The target is a pre-crRNA processing endonuclease from Bacillota.

Target sequence: MAYGVRIECWGDYACFTRPEMKVERVSYDVMTPSAARGLVEALFWHPGLRYVIDEIDVMNPIQMTNVRRNEVKSKINVSSIAGNARHGKALYLCPKEDIVQRAALILKNVRYCIHVHFEMTEKANASDNAGKFREMLCRRARKGQCYHQPYLGCREFPAGFRLVEDDETVIPYPVTQDLGFMLYDMDFSDLQHITPRFFHARLEKGVMNLRNCEVHQ

Starting minibinder sequence: DYYPLESELYANEKGNYVLALILKDDDGQYYLKVTVKIDGKKYSATYELEDFDDEKDKFYYFSVDDSIFDQ

Co-folded model of the target and the binder:
């Protein structure tokens, strides 16, 4: 296993959208590995590394709340996608004046400890190594620095974050729960070859261990 | 180059899905890229977003017509 880092994150609200809910936007009960990776990438990213989420610890009780959120009223016509022009500027949308509010079931008062490591990719420079990348991530997390404001699922829910030092003890909220099938990741590094992957998620005393989990597509 | 800002996934048990991405290019222009997988085939379209603003208080979420998943 390469170098590991622990990052604690939190927010007043979060929405880790379930892909199977069509009428209302409904969050998963906890942060997904996909969302955790996106959060860490907002702190530090380099084409020479790929983050791997090893564990997500749930630090607060799982609480849901109903809210109303802005959505574009007009729906994208799926049947026309096959016939549309190639990528580029051939098509336009103007969402202004076409906003409605729709109900969503989201999380509140969330806090997580993300355990992450990374693997070197072929795009690493000759001078790059896992120790260097670990130090860069740790420095930014410790200083509260980020490339982009990290968020909790949806970009309207900003995340606070901090580095959990190697000698710190973190005690998760002791919830044990079968979470069902959950989105594991989507690799956005190649926008032409994105495939969503899923896994059977479970909390054991607040710990979602992802090491060696079986991932399905 | 494009920078992904947000993604939405809609999927069913048959392995069909719709993936919507909000992207931003180096010039600050926003796009919505929709990829659809139906019966093992993928299709995509890219829409230039007019008057889209990623600043605070202007979060817009897009919906996709998903009636094909009901059939």
């Amino acid at each position: 296993m390469a170098y590991g880092v622990r990052i604690e994150c939190w927010g007043d609200y979060a929405c880790f959208t379930r892909p199977e809910m069509k009428v209302e936007r409904v969050s998963y009960d906890v942060m997904t590995p996909s969302a955790a990776r996106g959060l860490v990438e907002a702190l530090f990213w380099h084409p020479g590394l790929r983050y791997v989420i090893d564990e997500i610890d749930v630090m607060n009780p799982i609480q849901m709340t109903n809210v109303r959120r802005n959505e574009v009223k007009s729906k994208i016509n799926v049947s026309s996608i096959a016939g549309n022009a190639r990528h580029g500027k051939a098509l336009y949308l103007c969402p202004k004046e076409d906003i409605v509010q729709r109900a969503a079931l989201i999380l509140k008062n969330v806090r997580y400890c993300i355990h992450v490591h990374f693997e070197m990719t072929e795009k690493a420079n000759a001078s790059d190594n896992a120790g260097k990348f670990r130090e860069m991530l740790c420095r930014r997390a410790r200083k509260g620095q980020c490339y982009h404001q990290p968020y909790l699922g949806c970009r309207e829910f900003p995340a606070g974050f901090r580095l959990v030092e190697d000698d710190e003890t973190v005690i998760p909220y002791p919830v044990t729960q079968d979470l069902g099938f959950m989105l594991y990741d989507m690799d956005f590094s190649d926008l032409q070859h994105i495939t969503p992957r899923f896994f059977h998620a479970r909390l054991e005393k607040g710990v979602m261990n992802l090491r060696n989990c079986e991932v399905h597509q | 180059d494009y920078y992904p800002l947000e993604s939405e996934l809609y999927a069913n048990e048959k392995g069909n899905y719709v993936l919507a991405l909000i992207l931003k290019d180096d010039d600050g222009q926003y796009y919505l890229k929709v990829t659809v997988k139906i019966d093992g085939k993928k299709y995509s379209a890219t829409y230039e977003l007019e008057d889209f603003d990623d600043e605070k208080d202007k979060f817009y979420y897009f919906s996709v017509d998903d009636s094909i998943f009901d059939q």

All structures and binding effects here are computed predictions, and none is an experimental measurement.

## Mutant 1

Q: If you try E8→S, L9→G and Y43→L in the binder, what outcome for binding do you anticipate?

A: A predicted decline, so the starting design remains the running best. Binder E8 forms a salt bridge with target R25, L9 rests against target P19, P196 and F198, and Y43 meets target I81 and A82. The mutant cannot be placed reliably. Losing a charge and a hydrophobic side chain may hurt, as may putting flexible glycine in a strand.

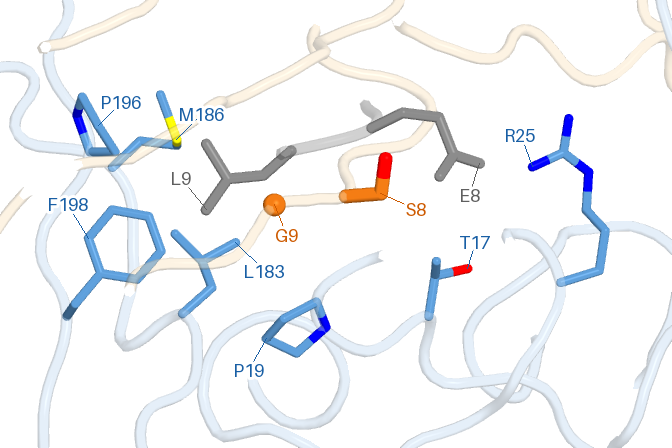
L9→G and E8→S near target P19, R25 and F198, with old side chains gray, new ones orange and target residues blue. Here and below, any dashes link polar atoms that lie close in one sampled model; only those that persist from model to model count as bonds in the text.

## Mutant 2

Q: How does predicted affinity change with binder E48→V?

A: It holds steady, and the mutation is not kept. Both residues touch target Y92 and form backbone hydrogen bonds with target L91 and L93. This strand pairing probably depends little on the side chain.

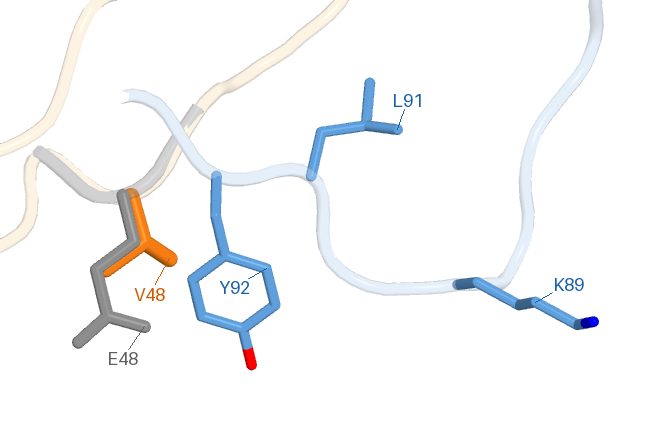
E48→V beside target K89, L91 and Y92.

## Mutant 3

Q: Should the V64→F binder be expected to bind worse than the running best?

A: No, it is predicted to bind better and becomes the running best. Valine touches only target V78, whereas phenylalanine also reaches target I76. The larger ring plausibly covers this hydrophobic patch more fully.

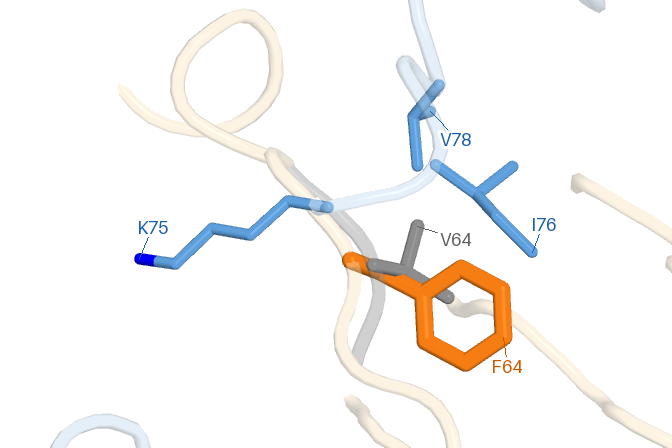
V64→F beside target K75, I76 and V78.

## Mutant 4

Q: What do you anticipate from binder L9→F, K42→S and Y47→L?

A: Essentially no predicted change, and none is kept. Binder F9 retains leucine's partners, S42 loses hydrogen bonds to target I194 and T195, and L47 keeps target L91 but loses I76 and L93. New contacts elsewhere, with target V78 and P95, may compensate.

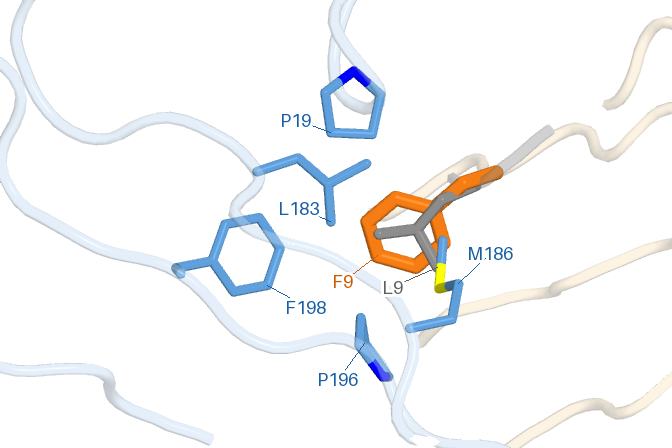
L9→F among target P19, M186, P196 and F198.

## Mutant 5

Q: What happens to predicted affinity with binder F59→N?

A: It falls sharply, and F59 stays. The phenylalanine lies against target E156, while the mutant yields no dependable bound structure. A small polar side chain probably cannot replace the ring's packing.

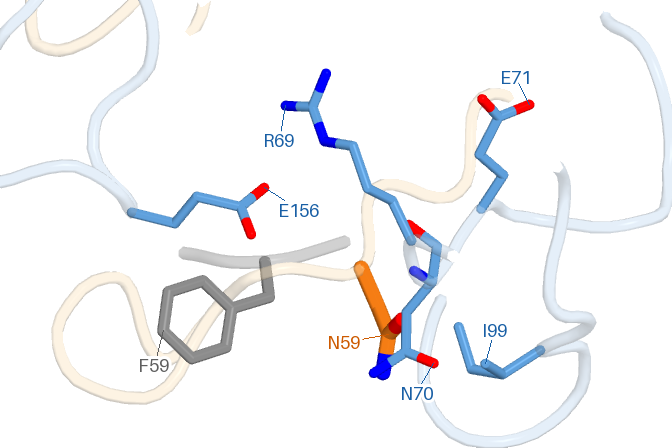
F59→N, overlaid on the earlier design's pose, near target N70 and E156.

## Mutant 6

Q: Should a binder with F59→W, S63→A and D66→E bind worse than the running best?

A: Yes, it is predicted to, and it is dropped. Beforehand, binder F59 touches target E156, S63 hydrogen-bonds to target R102 and the I76 backbone, and D66 touches target V78. The new arrangement is uncertain, so the missing hydroxyl and tryptophan's bulk are only candidate causes.

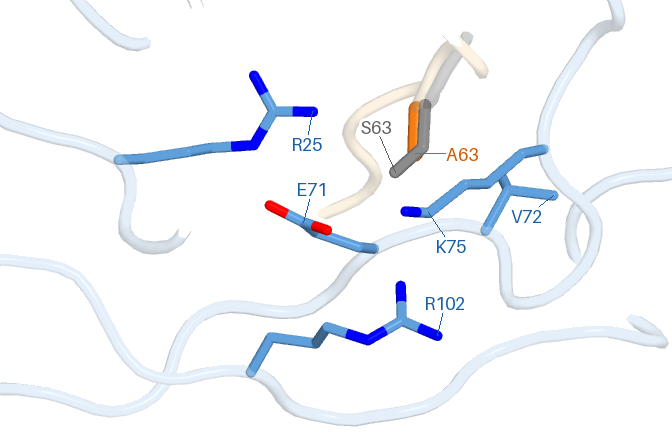
S63→A near target E71, V72 and R102.

## Mutant 7

Q: If you try F52→H, D54→E and Y60→R in the binder, what do you expect?

A: A decline in predicted binding, so the running best stands. Binder F52 and D54 only graze the target, while Y60 lies against target P95, K96 and I99. Arginine might be repelled by that lysine, but there is no trustworthy mutant pose to check.

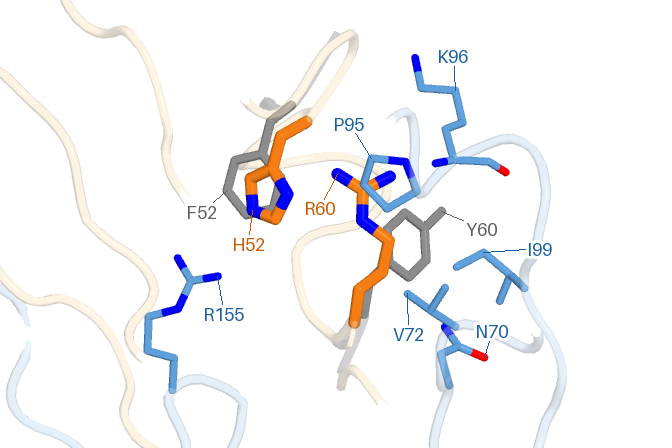
Y60→R and F52→H near target P95, K96, I99 and R155.

## Mutant 8

Q: How does predicted affinity respond to binder K33→L, T35→Q and F59→Y?

A: It rises greatly, and all three are carried forward. Binder L33 settles against target L191, which lysine only brushes. Binder Q35 hydrogen-bonds to that residue's backbone, where the shorter threonine has no lasting contact. Binder Y59 keeps a ring on target E156, and binder Y10 and E13 gain polar contacts with target K22. A closer fit around target L191 may help, though no mutation can be credited alone.

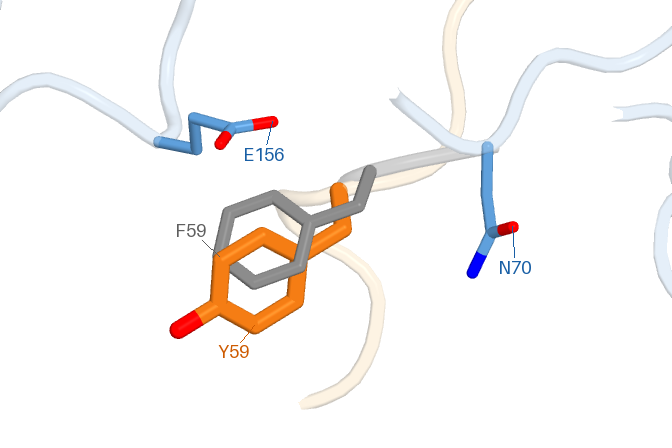
F59→Y beside target N70 and E156.

## Mutant 9

Q: As we decide what to keep, should binder E48→V, D51→N and Y60→F weaken binding?

A: Yes, predicted binding is far worse, and they are discarded. Binder N51 loses aspartate's salt bridge to target K96, and F60 touches target P95 in place of V72, K96 and I99. Binder V48 preserves the strand pairing and is neutral alone in mutant 2, so suspicion falls on the other two.

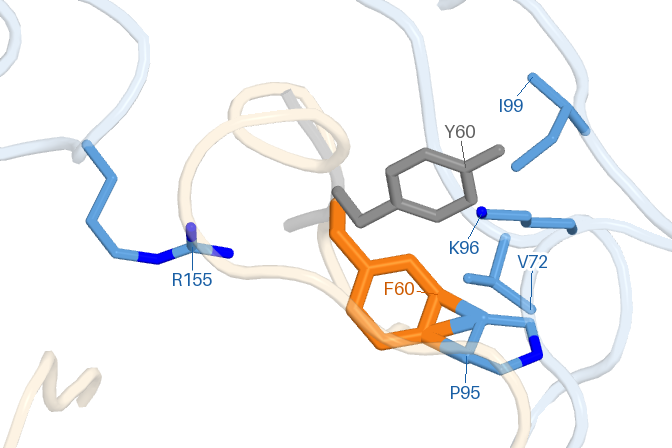
Y60→F near target V72, P95, K96 and I99.

## Mutant 10

Q: What outcome do you anticipate for binder L19→S, L33→I and D54→Y?

A: A large predicted decline, so none is kept. Binder I33 still meets target L191. Binder Y54 trades a backbone hydrogen bond to target R155 for packing against target H148 and R155 and a hydrogen bond to target Y151. Binder S19, however, scarcely reaches target M186 and I194, and losing leucine's hydrophobic cover there may outweigh any gain.

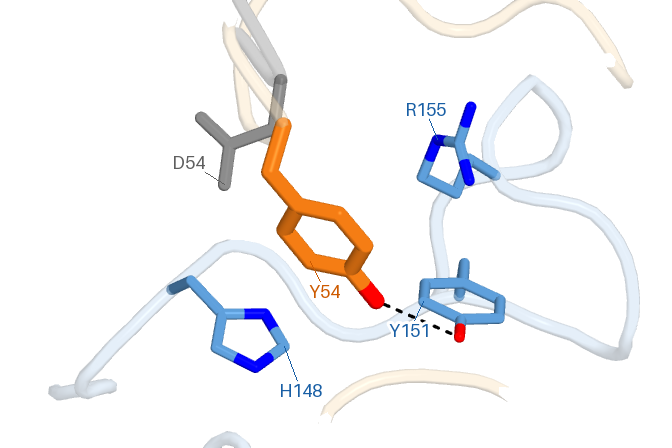
D54→Y beside target H148, Y151 and R155.

## Mutant 11

Q: How would you describe predicted affinity after binder L23→F, Y43→N and L49→V?

A: It falls steeply, leaving the running best unchanged. Binder F23 makes fuller contact with target L191, and position 43 shifts from target V78 to I81 and A82. Binder L49 nestles against target L93 and P95, whereas the shorter valine only skims L93. That lost packing is one plausible cause.

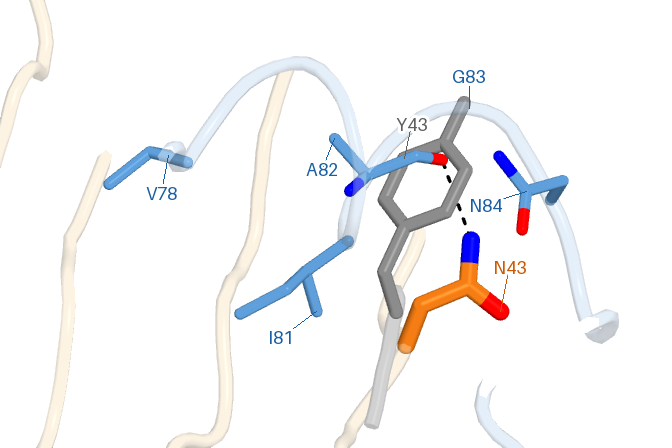
Y43→N near target V78, I81 and A82.

## Mutant 12

Q: Should the binder with E6→D, K58→Q and Y60→W bind worse than the running best?

A: Yes, that is the prediction, and it is set aside. Binder D6 keeps the salt bridge to target R155, and W60 keeps tyrosine's partners. Binder Q58 loses lysine's contacts with target R155 and E156, and binder D57 loses its salt bridge to target K96. A loosened binder loop could explain the result.

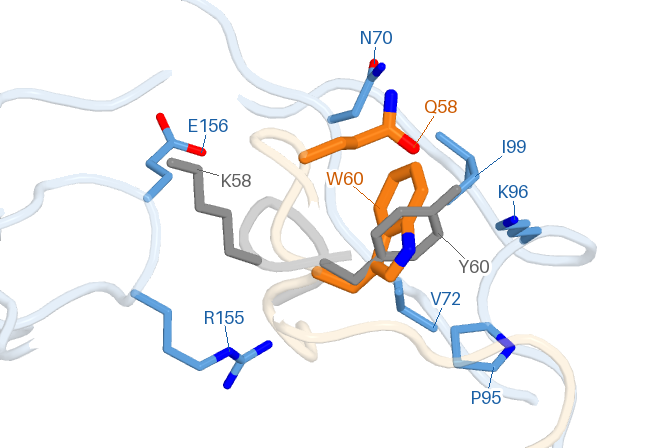
Y60→W and K58→Q near target K96, I99, R155 and E156.

## Mutant 13

Q: If you try S7→Y, A11→I and Y60→N in the binder, what do you anticipate?

A: A predicted improvement, giving a new running best. Serine touches only target F188, while binder Y7 adds target L183 and M186 and a hydrogen bond to target S34. Binder I11 keeps its backbone bond to target P19 and now packs against P19 and F198. Filling this hydrophobic surface may offset the reduced reach of binder N60, which retains only target I99.

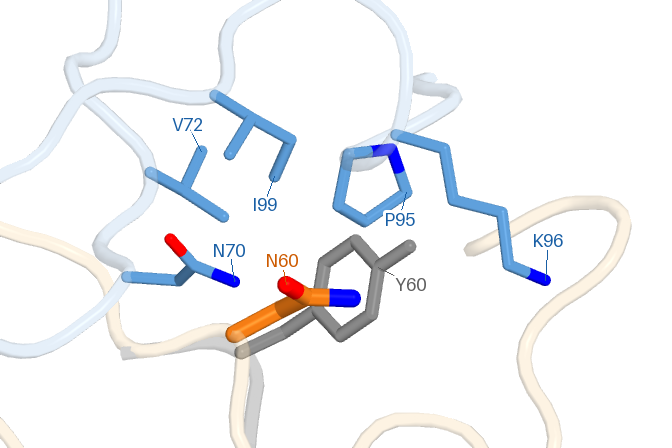
Y60→N near target V72, K96 and I99.

## Mutant 14

Q: What change in predicted affinity follows binder D65→Y?

A: It falls, so D65 stays. Aspartate forms a salt bridge with target K73, whereas tyrosine leans on target K22 and R102. Among these basic residues, the negative charge appears more useful than a ring.

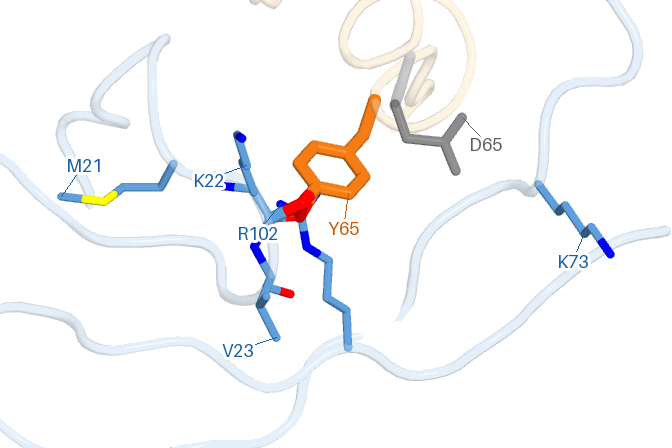
D65→Y near target K22, K73 and R102.

## Mutant 15

Q: Should we expect worse binding from binder Y43→F, E48→V and K58→Y?

A: Yes, the prediction is far worse, and none is kept. In the running best, binder Y43 touches target V78, E48 pairs with target L91 and L93, and K58 lies along target R155 and bonds to the E156 backbone. Mutant 12 also replaces binder K58, making it a suspect, but without a reliable pose the cause stays open.

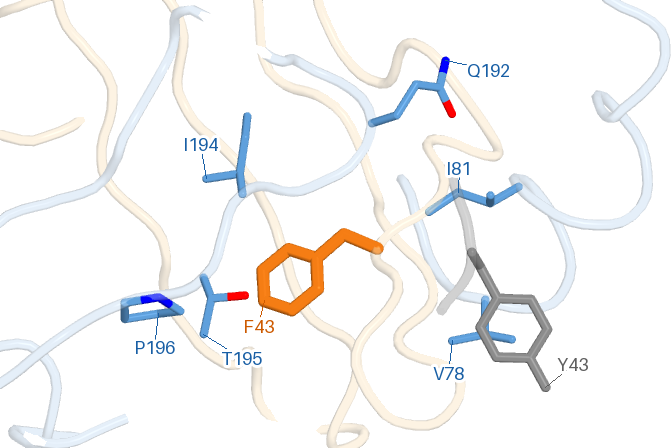
Y43→F, overlaid on the earlier design's pose, near target V78, I81 and I194.

## Mutant 16

Q: What do you anticipate for binding with binder Q71→V?

A: A predicted decline, and Q71 stays. Glutamine touches target V78, while valine makes no persistent contact, perhaps because it is shorter. Binder Y10 and E13 also lose their hold on target K22, so the effect may not be purely local.

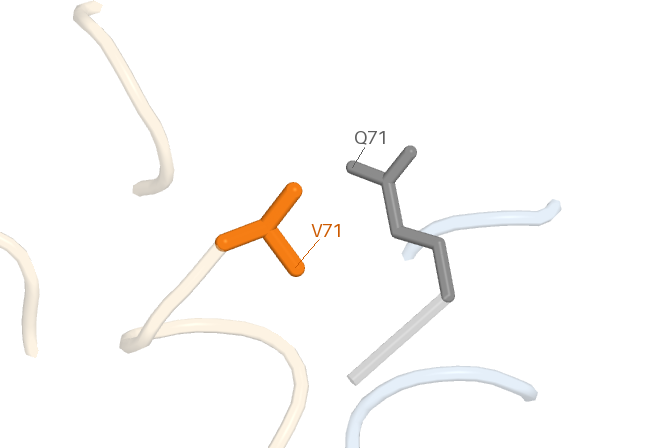
Q71→V, with the old binder overlaid on the new pose and no target residue close enough to draw.

## The resulting design

The overall best is mutant 13, predicted to bind far better than the start, with a confidently modelled interface. It carries S7→Y, A11→I, K33→L, T35→Q, F59→Y, Y60→N and V64→F.

Final sequence: DYYPLEYELYINEKGNYVLALILKDDDGQYYLLVQVKIDGKKYSATYELEDFDDEKDKYNYFSFDDSIFDQ

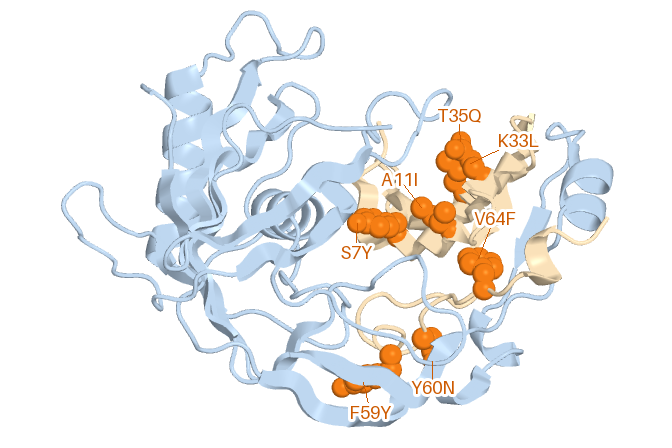
The final complex, with the target pale blue, the binder pale orange and side chains that differ from the start as orange spheres.

The predictions favor covering the target's hydrophobic patches. Binder Y7, L9, I11 and L19 lie on the surface around target P19, L183, M186 and F198, while binder L33 and Q35 give target L191 both packing and a hydrogen bond. Binder positions 48 and 50 pair by backbone with the target strand at L91 to L93, with binder L49 packing alongside. Phenylalanine at binder 64 is the only gain isolated by a single mutation, although it has no steady target contact in the final complex.

In the binder's loops, the predictions favor phenylalanine or tyrosine at 59 against target E156, aspartate at 65 for target K73, and glutamine at 71 near target V78. They argue against asparagine at 59, tyrosine at 65 and valine at 71. Less certainly, because the mutations come in groups, they also argue against shrinking binder L9, L19 or L49, or replacing binder Y43, D51 or K58.